The target is a RelE/ParE family toxin from a type II toxin-antitoxin system of Hyphomicrobiales. Its binding site centers on a strand near the N-terminus, together with neighboring strands, loops and helices. The binder is a 121-residue nanobody, and numbering runs sequentially along each chain rather than by an antibody scheme.

Target sequence: MIQRLAVVLSEGAIADLDSIVTHILDRGGSESVANSFVDRIKVRCGNIGNAPRGGRMRNDIVPGLRTVPFEHSAVIAYIVDDNFVHIVNIFYGGRDYETLMRDGGSSEAS

Starting binder: EVQLVESGGGLVQPGGSLRLSCAASGFSFDDMDQIGWVRRAPGKGEELVAYDSQVLDSTDYADSVKGRFTISADISKNTAYLQMNSLRVEDTAVYYCAKITYTPGYVTMHWGQGTLVTVSS

Computed backbone of the complex, before any changes:
Amino acid sequence: MIQRLAVVLSEGAIADLDSIVTHILDRGGSESVANSFVDRIKVRCGNIGNAPRGGRMRNDIVPGLRTVPFEHSAVIAYIVDDNFVHIVNIFYGGRDYETLMRDGGSSEAS
Amino acid sequence: EVQLVESGGGLVQPGGSLRLSCAASGFSFDDMDQIGWVRRAPGKGEELVAYDSQVLDSTDYADSVKGRFTISADISKNTAYLQMNSLRVEDTAVYYCAKITYTPGYVTMHWGQGTLVTVSS
């Protein structure tokens, strides 16, 4: 019986981590602050695997979606299957991630 | 093109050890964020036995091999390893190294040709 699921990040979620670093640096933050924040997000992502069903269910956005907030500045969006916790995206800066993930957003075209 | 070549398999007695290697070409392991070892036993499906996330700096193992197998990598040699200790007859399988990529909706694995491990008295 599996008590933990391995955590896999999507290519989009990996890109989100890079974007968060860039965003912090562009706003005048130090490399140390950016790396520390991203390191803490990574720890949180890994810990989702210890309790995959612990996040808030958001079937209203996408079937199977779950979210966890992080330090009031980020939201980790994920789904769970038999083998993995799949980190779909990591949204930073209070962006309207619900619109970004929901089909029908006007900004998804080109 | 991404290519993975597994090696180090062979015939070993129960209780023995082997170290499998997975040499990458066409890319650096520094660019491989998520690596796994998958095995296929005769008449059985595929089993992910070891998983390493470079992004999360974490590893996971199937219950059937936990405590006996260890995944590692040597970035300078562009090579991943699976150290297999206390081998059992049921570990007999072809072992594949996989680069694991997740795009929303599906998981993609790029596999090598495999290396045969036979555990027999």

At the start, binder Q34 and Y51 hydrogen-bond to the strand's backbone at target L9 and V7, respectively, and binder D60 forms a salt bridge with target R4. Binder L48, V55, L56, T101 and Y102 add packing around them.

The structures and binding effects described here, however plausible, are computed rather than measured. Each variant is made from and compared with the template, the best design so far. All mutations are in the binder.

## Variant 1

S53N/I100V/V107S changes one CDR2 and two CDR3 residues, which only graze target V7, V8 and H86, respectively. If the binder undergoes these mutations, its complex with the target is predicted to form more readily, and this becomes the template. N53 hydrogen-bonds to the backbone of target V7 and V100 packs against target V8, although binder Y102 leaves target V8 and L9. The added bond plausibly helps, but its share is not isolated.

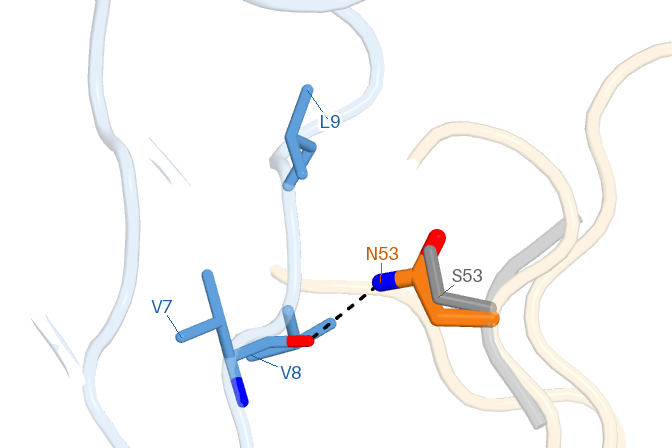
S53N beside target V7, V8 and L9, with the old side chain in gray, the new one in orange and target residues in blue. Only one of the repeated predictions is pictured each time, with dashes for its possible hydrogen bonds; some don't hold up in repeat predictions, and the text doesn't count them.

## Variant 2

Q34F/Y51D replaces the residues bonded to the backbone of target L9 and V7; Y51 also lies against target A6 and F84. With this pair, the modelled association seems to deteriorate. No reliable bound arrangement emerges. Neither new side chain can donate a hydrogen bond, which may loosen the hold on the strand.

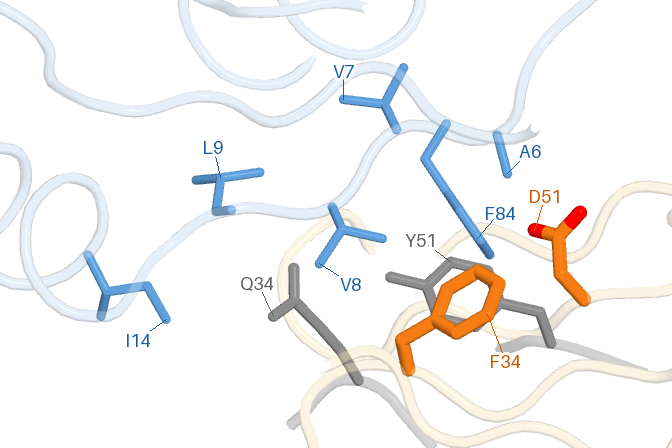
Q34F/Y51D with target A6 to L9, I14 and F84.

## Variant 3

In N53E/T101G/Y102Q, the outgoing N53 bonds to target V7, T101 has no lasting contact, and Y102 rests on target S10, I79, H86 and V88. Given these mutations, the model would expect greatly diminished binding. The binder cannot be placed with confidence. A charge beside the target backbone or a floppier CDR3 could be responsible.

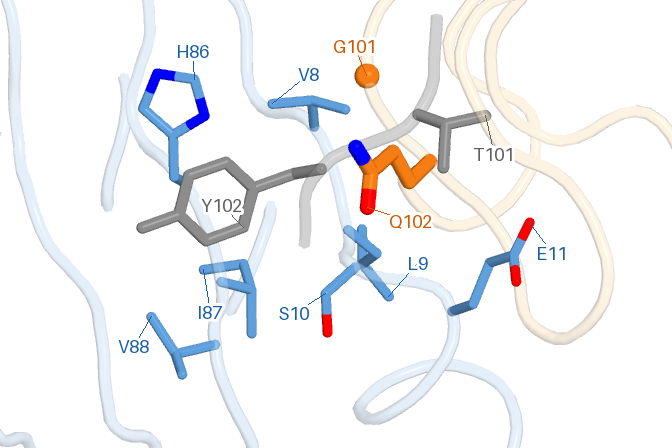
Y102Q and T101G laid onto the template's pose, near target S10, E11, H86 and V88.

## Variant 4

Q34V/T101S alters Q34 in CDR1, which touches target V8 and bonds to target L9, and T101, which has no steady partner. The binder bearing both is predicted to stick far worse than the template. Its position is uncertain, but valine cannot supply glutamine's hydrogen bond, making Q34V the likelier cause.

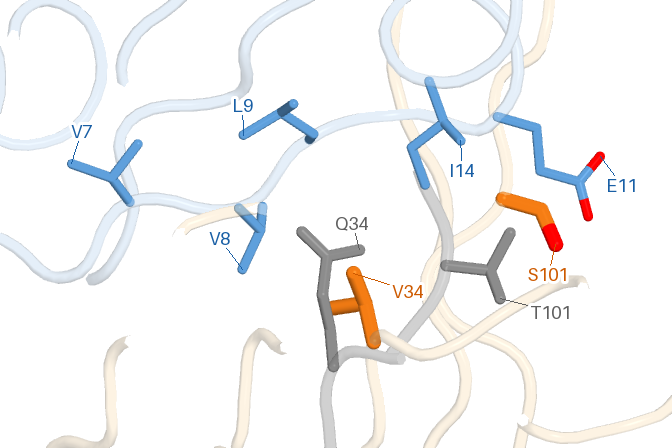
Q34V/T101S with target V8, L9, E11 and I14.

## Variant 5

Y102N removes the CDR3 ring that lies against target S10, I79, H86 and V88. For this mutation, the model expects binding to rise, and it is carried forward. N102 keeps only target S10. Binder L48 gains target N83, binder Y51 gains target V8 but loses its backbone bond, and binder V55 eases off target I14. The contacts do not clearly explain the gain; perhaps a smaller residue lets the binder seat better.

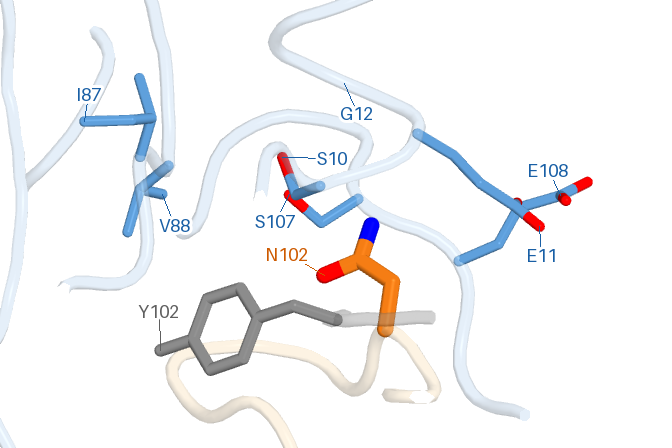
Y102N near target S10, E11, G12 and V88.

## Variant 6

Y51N/V55A/S58T falls within CDR2. Y51 covers target A6, V8 and F84, while V55 skims target L9, I14 and K42, and S58 brushes target R4. By prediction, the combination likely makes a far looser binder than the template. No dependable pose results. Y51 has the most packing to lose, so the missing ring is the leading suspect.

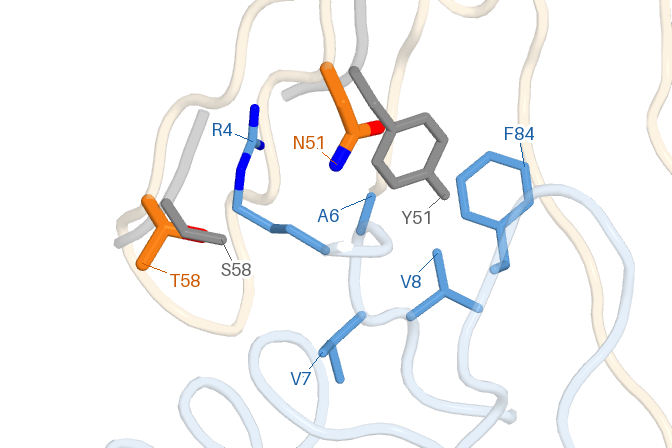
Y51N and S58T with target R4, A6, V8 and F84.

## Variant 7

Y51D/N53K/V100Y replaces Y51 and V100, which both contact target V8 and F84, and N53, which bonds to target V7. If the binder takes on these changes, the complex is expected to form much less readily. The model settles on no clear placement. New charges along the strand, crowding at position 100, or both may be to blame.

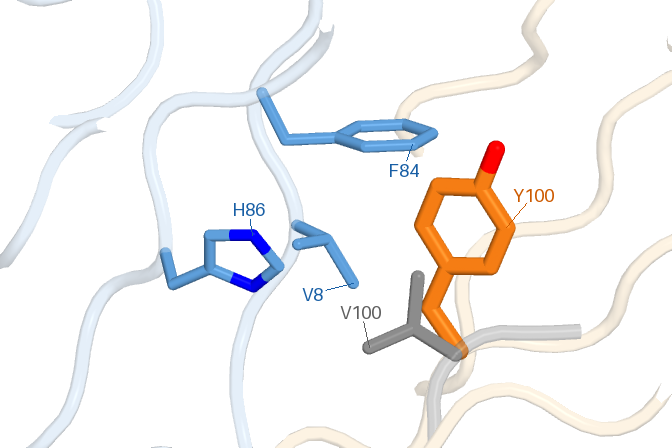
V100Y laid onto the template's pose, beside target V8, F84 and H86.

## Variant 8

T101H/S107N changes two CDR3 residues with no persistent target contact. With these mutations, the computed association seems to weaken. H101 still finds no steady partner, N107 just reaches target H86, and the binder shifts. The contacts offer little explanation, though these positions may influence the loop's shape.

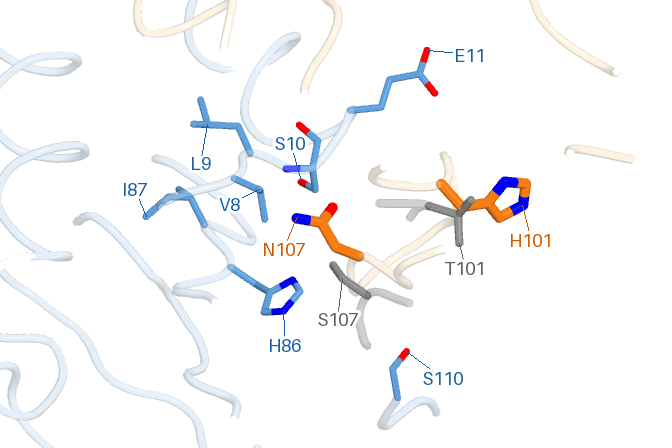
T101H/S107N near target S10, E11 and H86.

## Variant 9

Q34H/P104D/S107R swaps the glutamine on target V8 and L9, along with two CDR3 residues lacking steady contacts. Given this set, the model would expect sharply diminished binding. Yet H34 keeps the backbone bond, and R107 forms a salt bridge with target D81 while lying against target F84 and H86. The binder also moves, so these attractive contacts may come at the cost of overall fit, or losing proline may relax the loop.

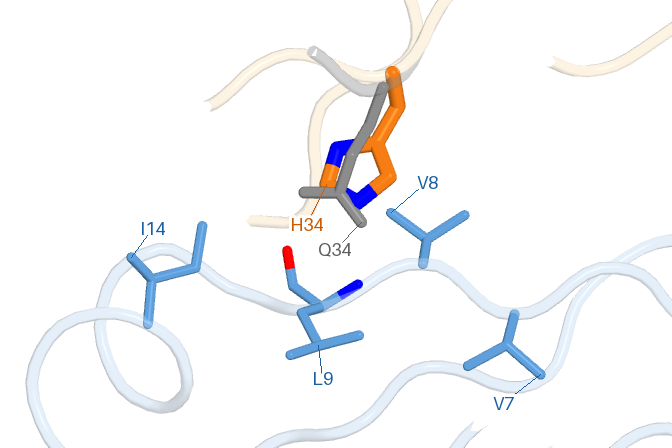
Q34H beside target V7, V8, L9 and I14.

## Variant 10

D57W/V100N changes D57, a CDR2 residue without a stable contact, and V100, which sits on target V8 and F84. The binder bearing this pair is predicted to stick better than the template, and replaces it. W57 lies against target D39 and K42 on a helix, while N100 retains target V8 and bonds to the backbone of target L9. The backbones of binder T101 and G105 also gain bonds to target E11 and H86. Both wider helix coverage and added hydrogen bonding could contribute.

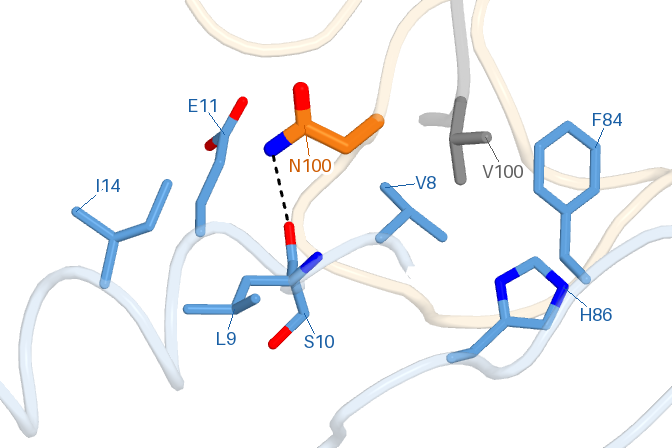
V100N with target V8, L9, S10 and F84.

## Variant 11

N100I/N102Y restores two starting residues, in place of N100, bonded to target L9, and N102, now against target E11. For this pair, the model expects binding to fall steeply. I100 touches target F84, Y102 spreads over target V8, S10, I79 and H86, and the pose changes. Binder positions 100 and 101 lose their hydrogen bonds, and the ring's packing apparently does not compensate, consistent with variant 5.

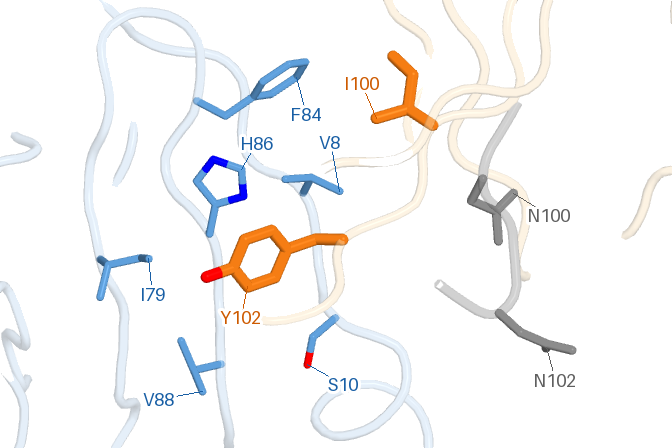
N100I/N102Y with the old binder laid onto the new pose, near target V8, S10, F84 and H86.

## Variant 12

L56I rearranges the branching of a CDR2 side chain nestled among target V7, L9, K42 and C45. In the model, it likely makes the binder neither tighter nor looser, so the template keeps L56. I56 holds all those contacts but target C45. Binder S58 gains a hydrogen bond to target R4, while binder N100 and T101 lose theirs. A similar aliphatic group seems acceptable here.

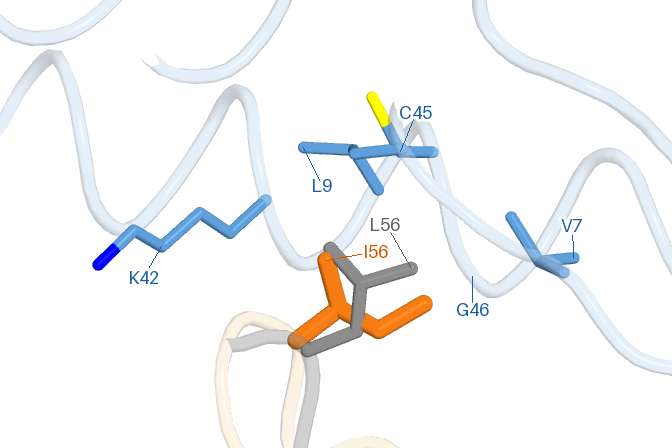
L56I among target V7, L9, K42 and C45.

## Variant 13

Y51M/S58M replaces the ring on target A6, V8 and F84 and a serine at the fringe of target R4. If the binder undergoes both mutations, its complex is predicted to form less readily. M51 loses target A6, M58 reaches target R4 and G46, and binder L56 and N100 give up some packing. A flexible chain may support this region less well than a flat ring, though M58 could share the blame.

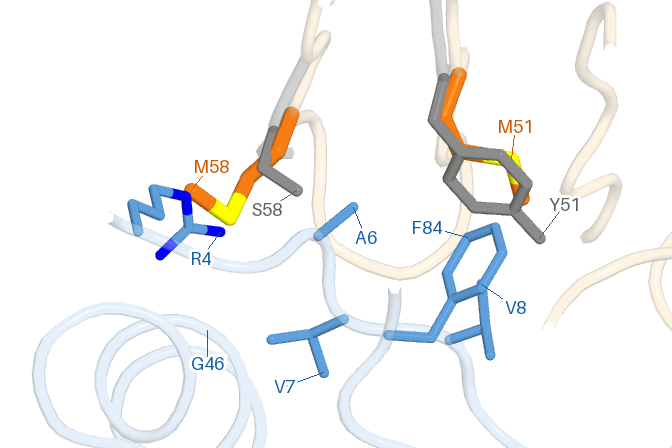
Y51M/S58M with target R4, A6, V8, G46 and F84.

## Variant 14

Y106R/M109I alters CDR3. Y106 contacts target N83 and F84 and bonds through its backbone to target D81 and H86; M109 touches target F84 and H86. With these mutations, the predicted association seems to deteriorate. R106 has no lasting contact, I109 keeps only target F84, and binder G105 loses its bond to target H86. The loop probably lies less snugly on this patch.

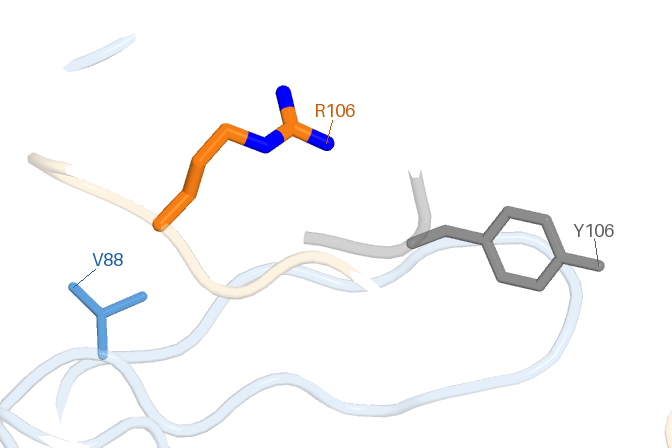
Y106R with the old binder laid onto the new pose, showing target V88.

## Variant 15

N100I/G105F/Y106R changes N100, bonded to target L9, and G105 and Y106, whose backbones bond to target H86. Given all three, the model would expect severely diminished binding. The binder repositions and those bonds vanish: I100 meets target V8 and F84, F105 reaches target V62, and R106 again finds no steady partner. Lost polar contacts and a reshaped loop are plausible causes.

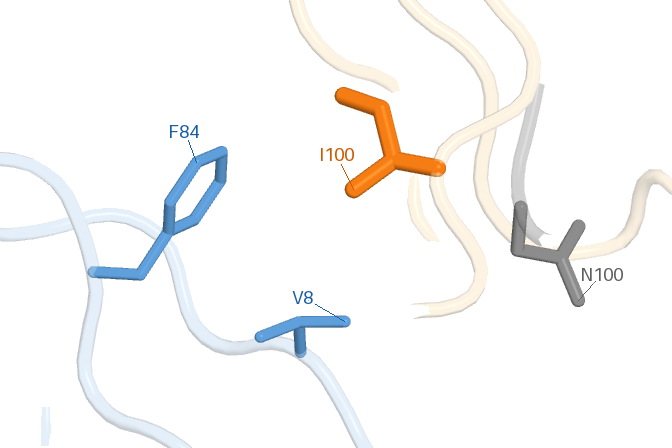
N100I with the old binder laid onto the new pose, beside target V8 and F84.

## Variant 16

N53M/Y106L removes the amide bonded to target V7 and the ring on target N83 and F84. The binder bearing them is expected to stick far worse than the template. No trustworthy complex is obtained. Methionine cannot reproduce the amide's bond, a possible cause that cannot be separated from Y106L.

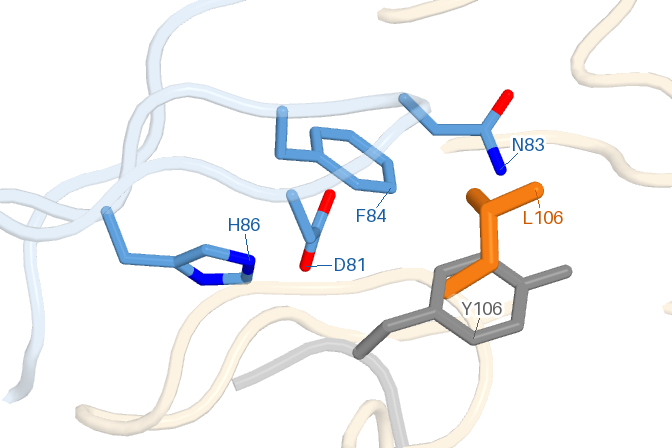
Y106L laid onto the template's pose, with target D81, N83, F84 and H86.

## Variant 17

L56K puts a positive charge where leucine meets target V7, L9, K42 and C45. For this mutation, the model expects binding to drop greatly. It finds no convincing pose. Lysine would probably bury its charge in a nonpolar niche, next to the like charge of target K42.

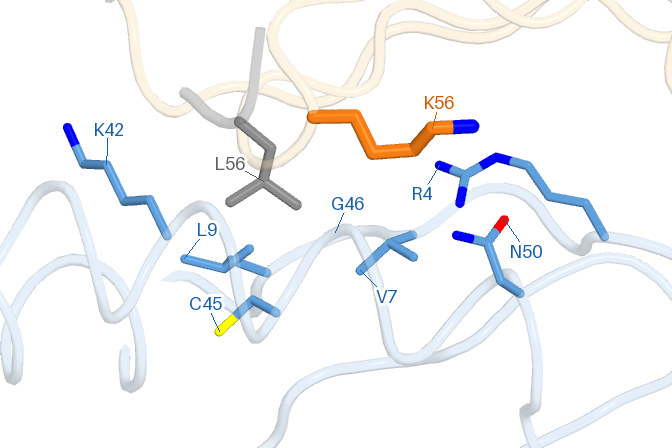
L56K laid onto the template's pose, among target V7, L9, K42 and C45.

## Variant 18

V55W/Y106I changes V55, now against target K42, and Y106, which engages target D81, N83, F84 and H86. The prediction is that this pair likely makes a tighter binder, and it becomes the template. W55 spans target L9, I14, L17 and K42, while I106 keeps only target N83. The backbone of binder G105 bonds to target D81, though binder N100 and T101 lose their bonds. Filling the hydrophobic space between strand and helices may outweigh those losses, but neither mutation is tested alone.

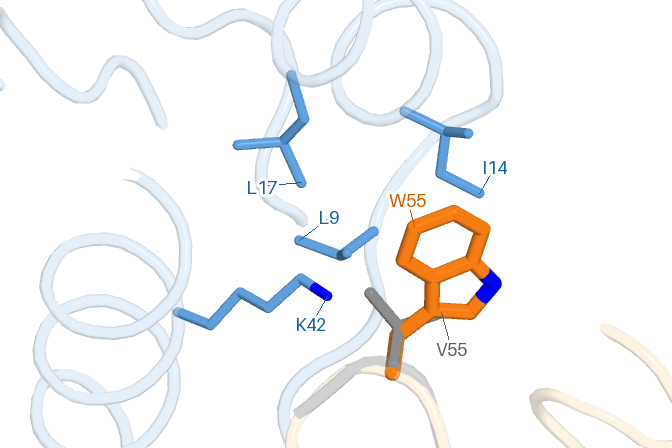
V55W with target L9, I14, L17 and K42.

## Variant 19

W55F/G105E changes the ring on target L9, I14, L17 and K42 and the glycine bonded to target D81. If the binder takes both, the complex is predicted to form less readily. F55 keeps the same partners, whereas E105 loses the bond and only brushes target D81. Repulsion between the acids or the loss of glycine's flexibility may explain this, and the smaller ring may also matter.

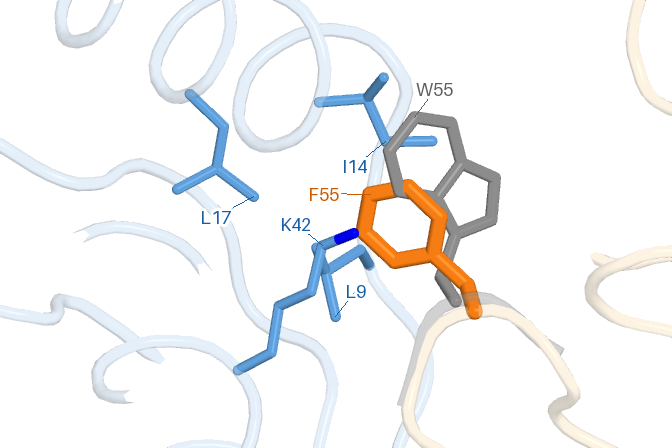
W55F beside target L9, I14, L17 and K42.

## The resulting design

Variant 18 is the best overall, with predicted binding far better than the start. It carries S53N/V55W/D57W/I100N/Y102N/Y106I/V107S.

Final binder: EVQLVESGGGLVQPGGSLRLSCAASGFSFDDMDQIGWVRRAPGKGEELVAYDNQWLWSTDYADSVKGRFTISADISKNTAYLQMNSLRVEDTAVYYCAKNTNTPGISTMHWGQGTLVTVSS

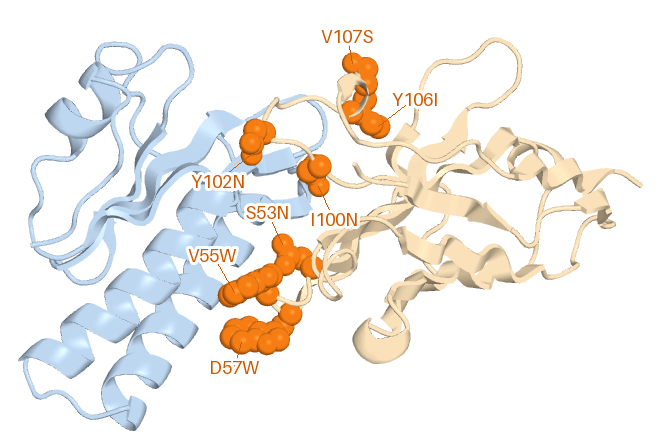
The whole final complex, with the target in pale blue, the binder in pale orange and side chains that differ from the start as orange spheres.

## What this target wants

The predictions favor a binder that hydrogen-bonds to the strand's backbone and covers the hydrophobic surface on either side. Amides at binder Q34 and N53 bond to target L9 and V7, and the ring of binder Y51 covers target A6, V8 and F84. Every variant replacing one of these fares worse, though always alongside other mutations.

Toward the helices, the predictions favor leucine or isoleucine at binder position 56, flanked by tryptophans at 55 and 57, each introduced with another mutation. Binder L48 on target N83 and F84, and the salt bridge from binder D60 to target R4, round out the interface but are never varied.

In CDR3, the favored design has compact asparagines at 100 and 102 and a glycine at 105 whose backbone reaches target D81. Nonpolar binder P104, I106 and M109 cover target I79, N83, F84 and H86.

The clearest things to avoid are lysine at binder position 56 and tyrosine at 102. Less directly, the predictions disfavor charges at binder positions 51, 53 and 104 to 107, and extra CDR3 contacts that come with a displaced binder.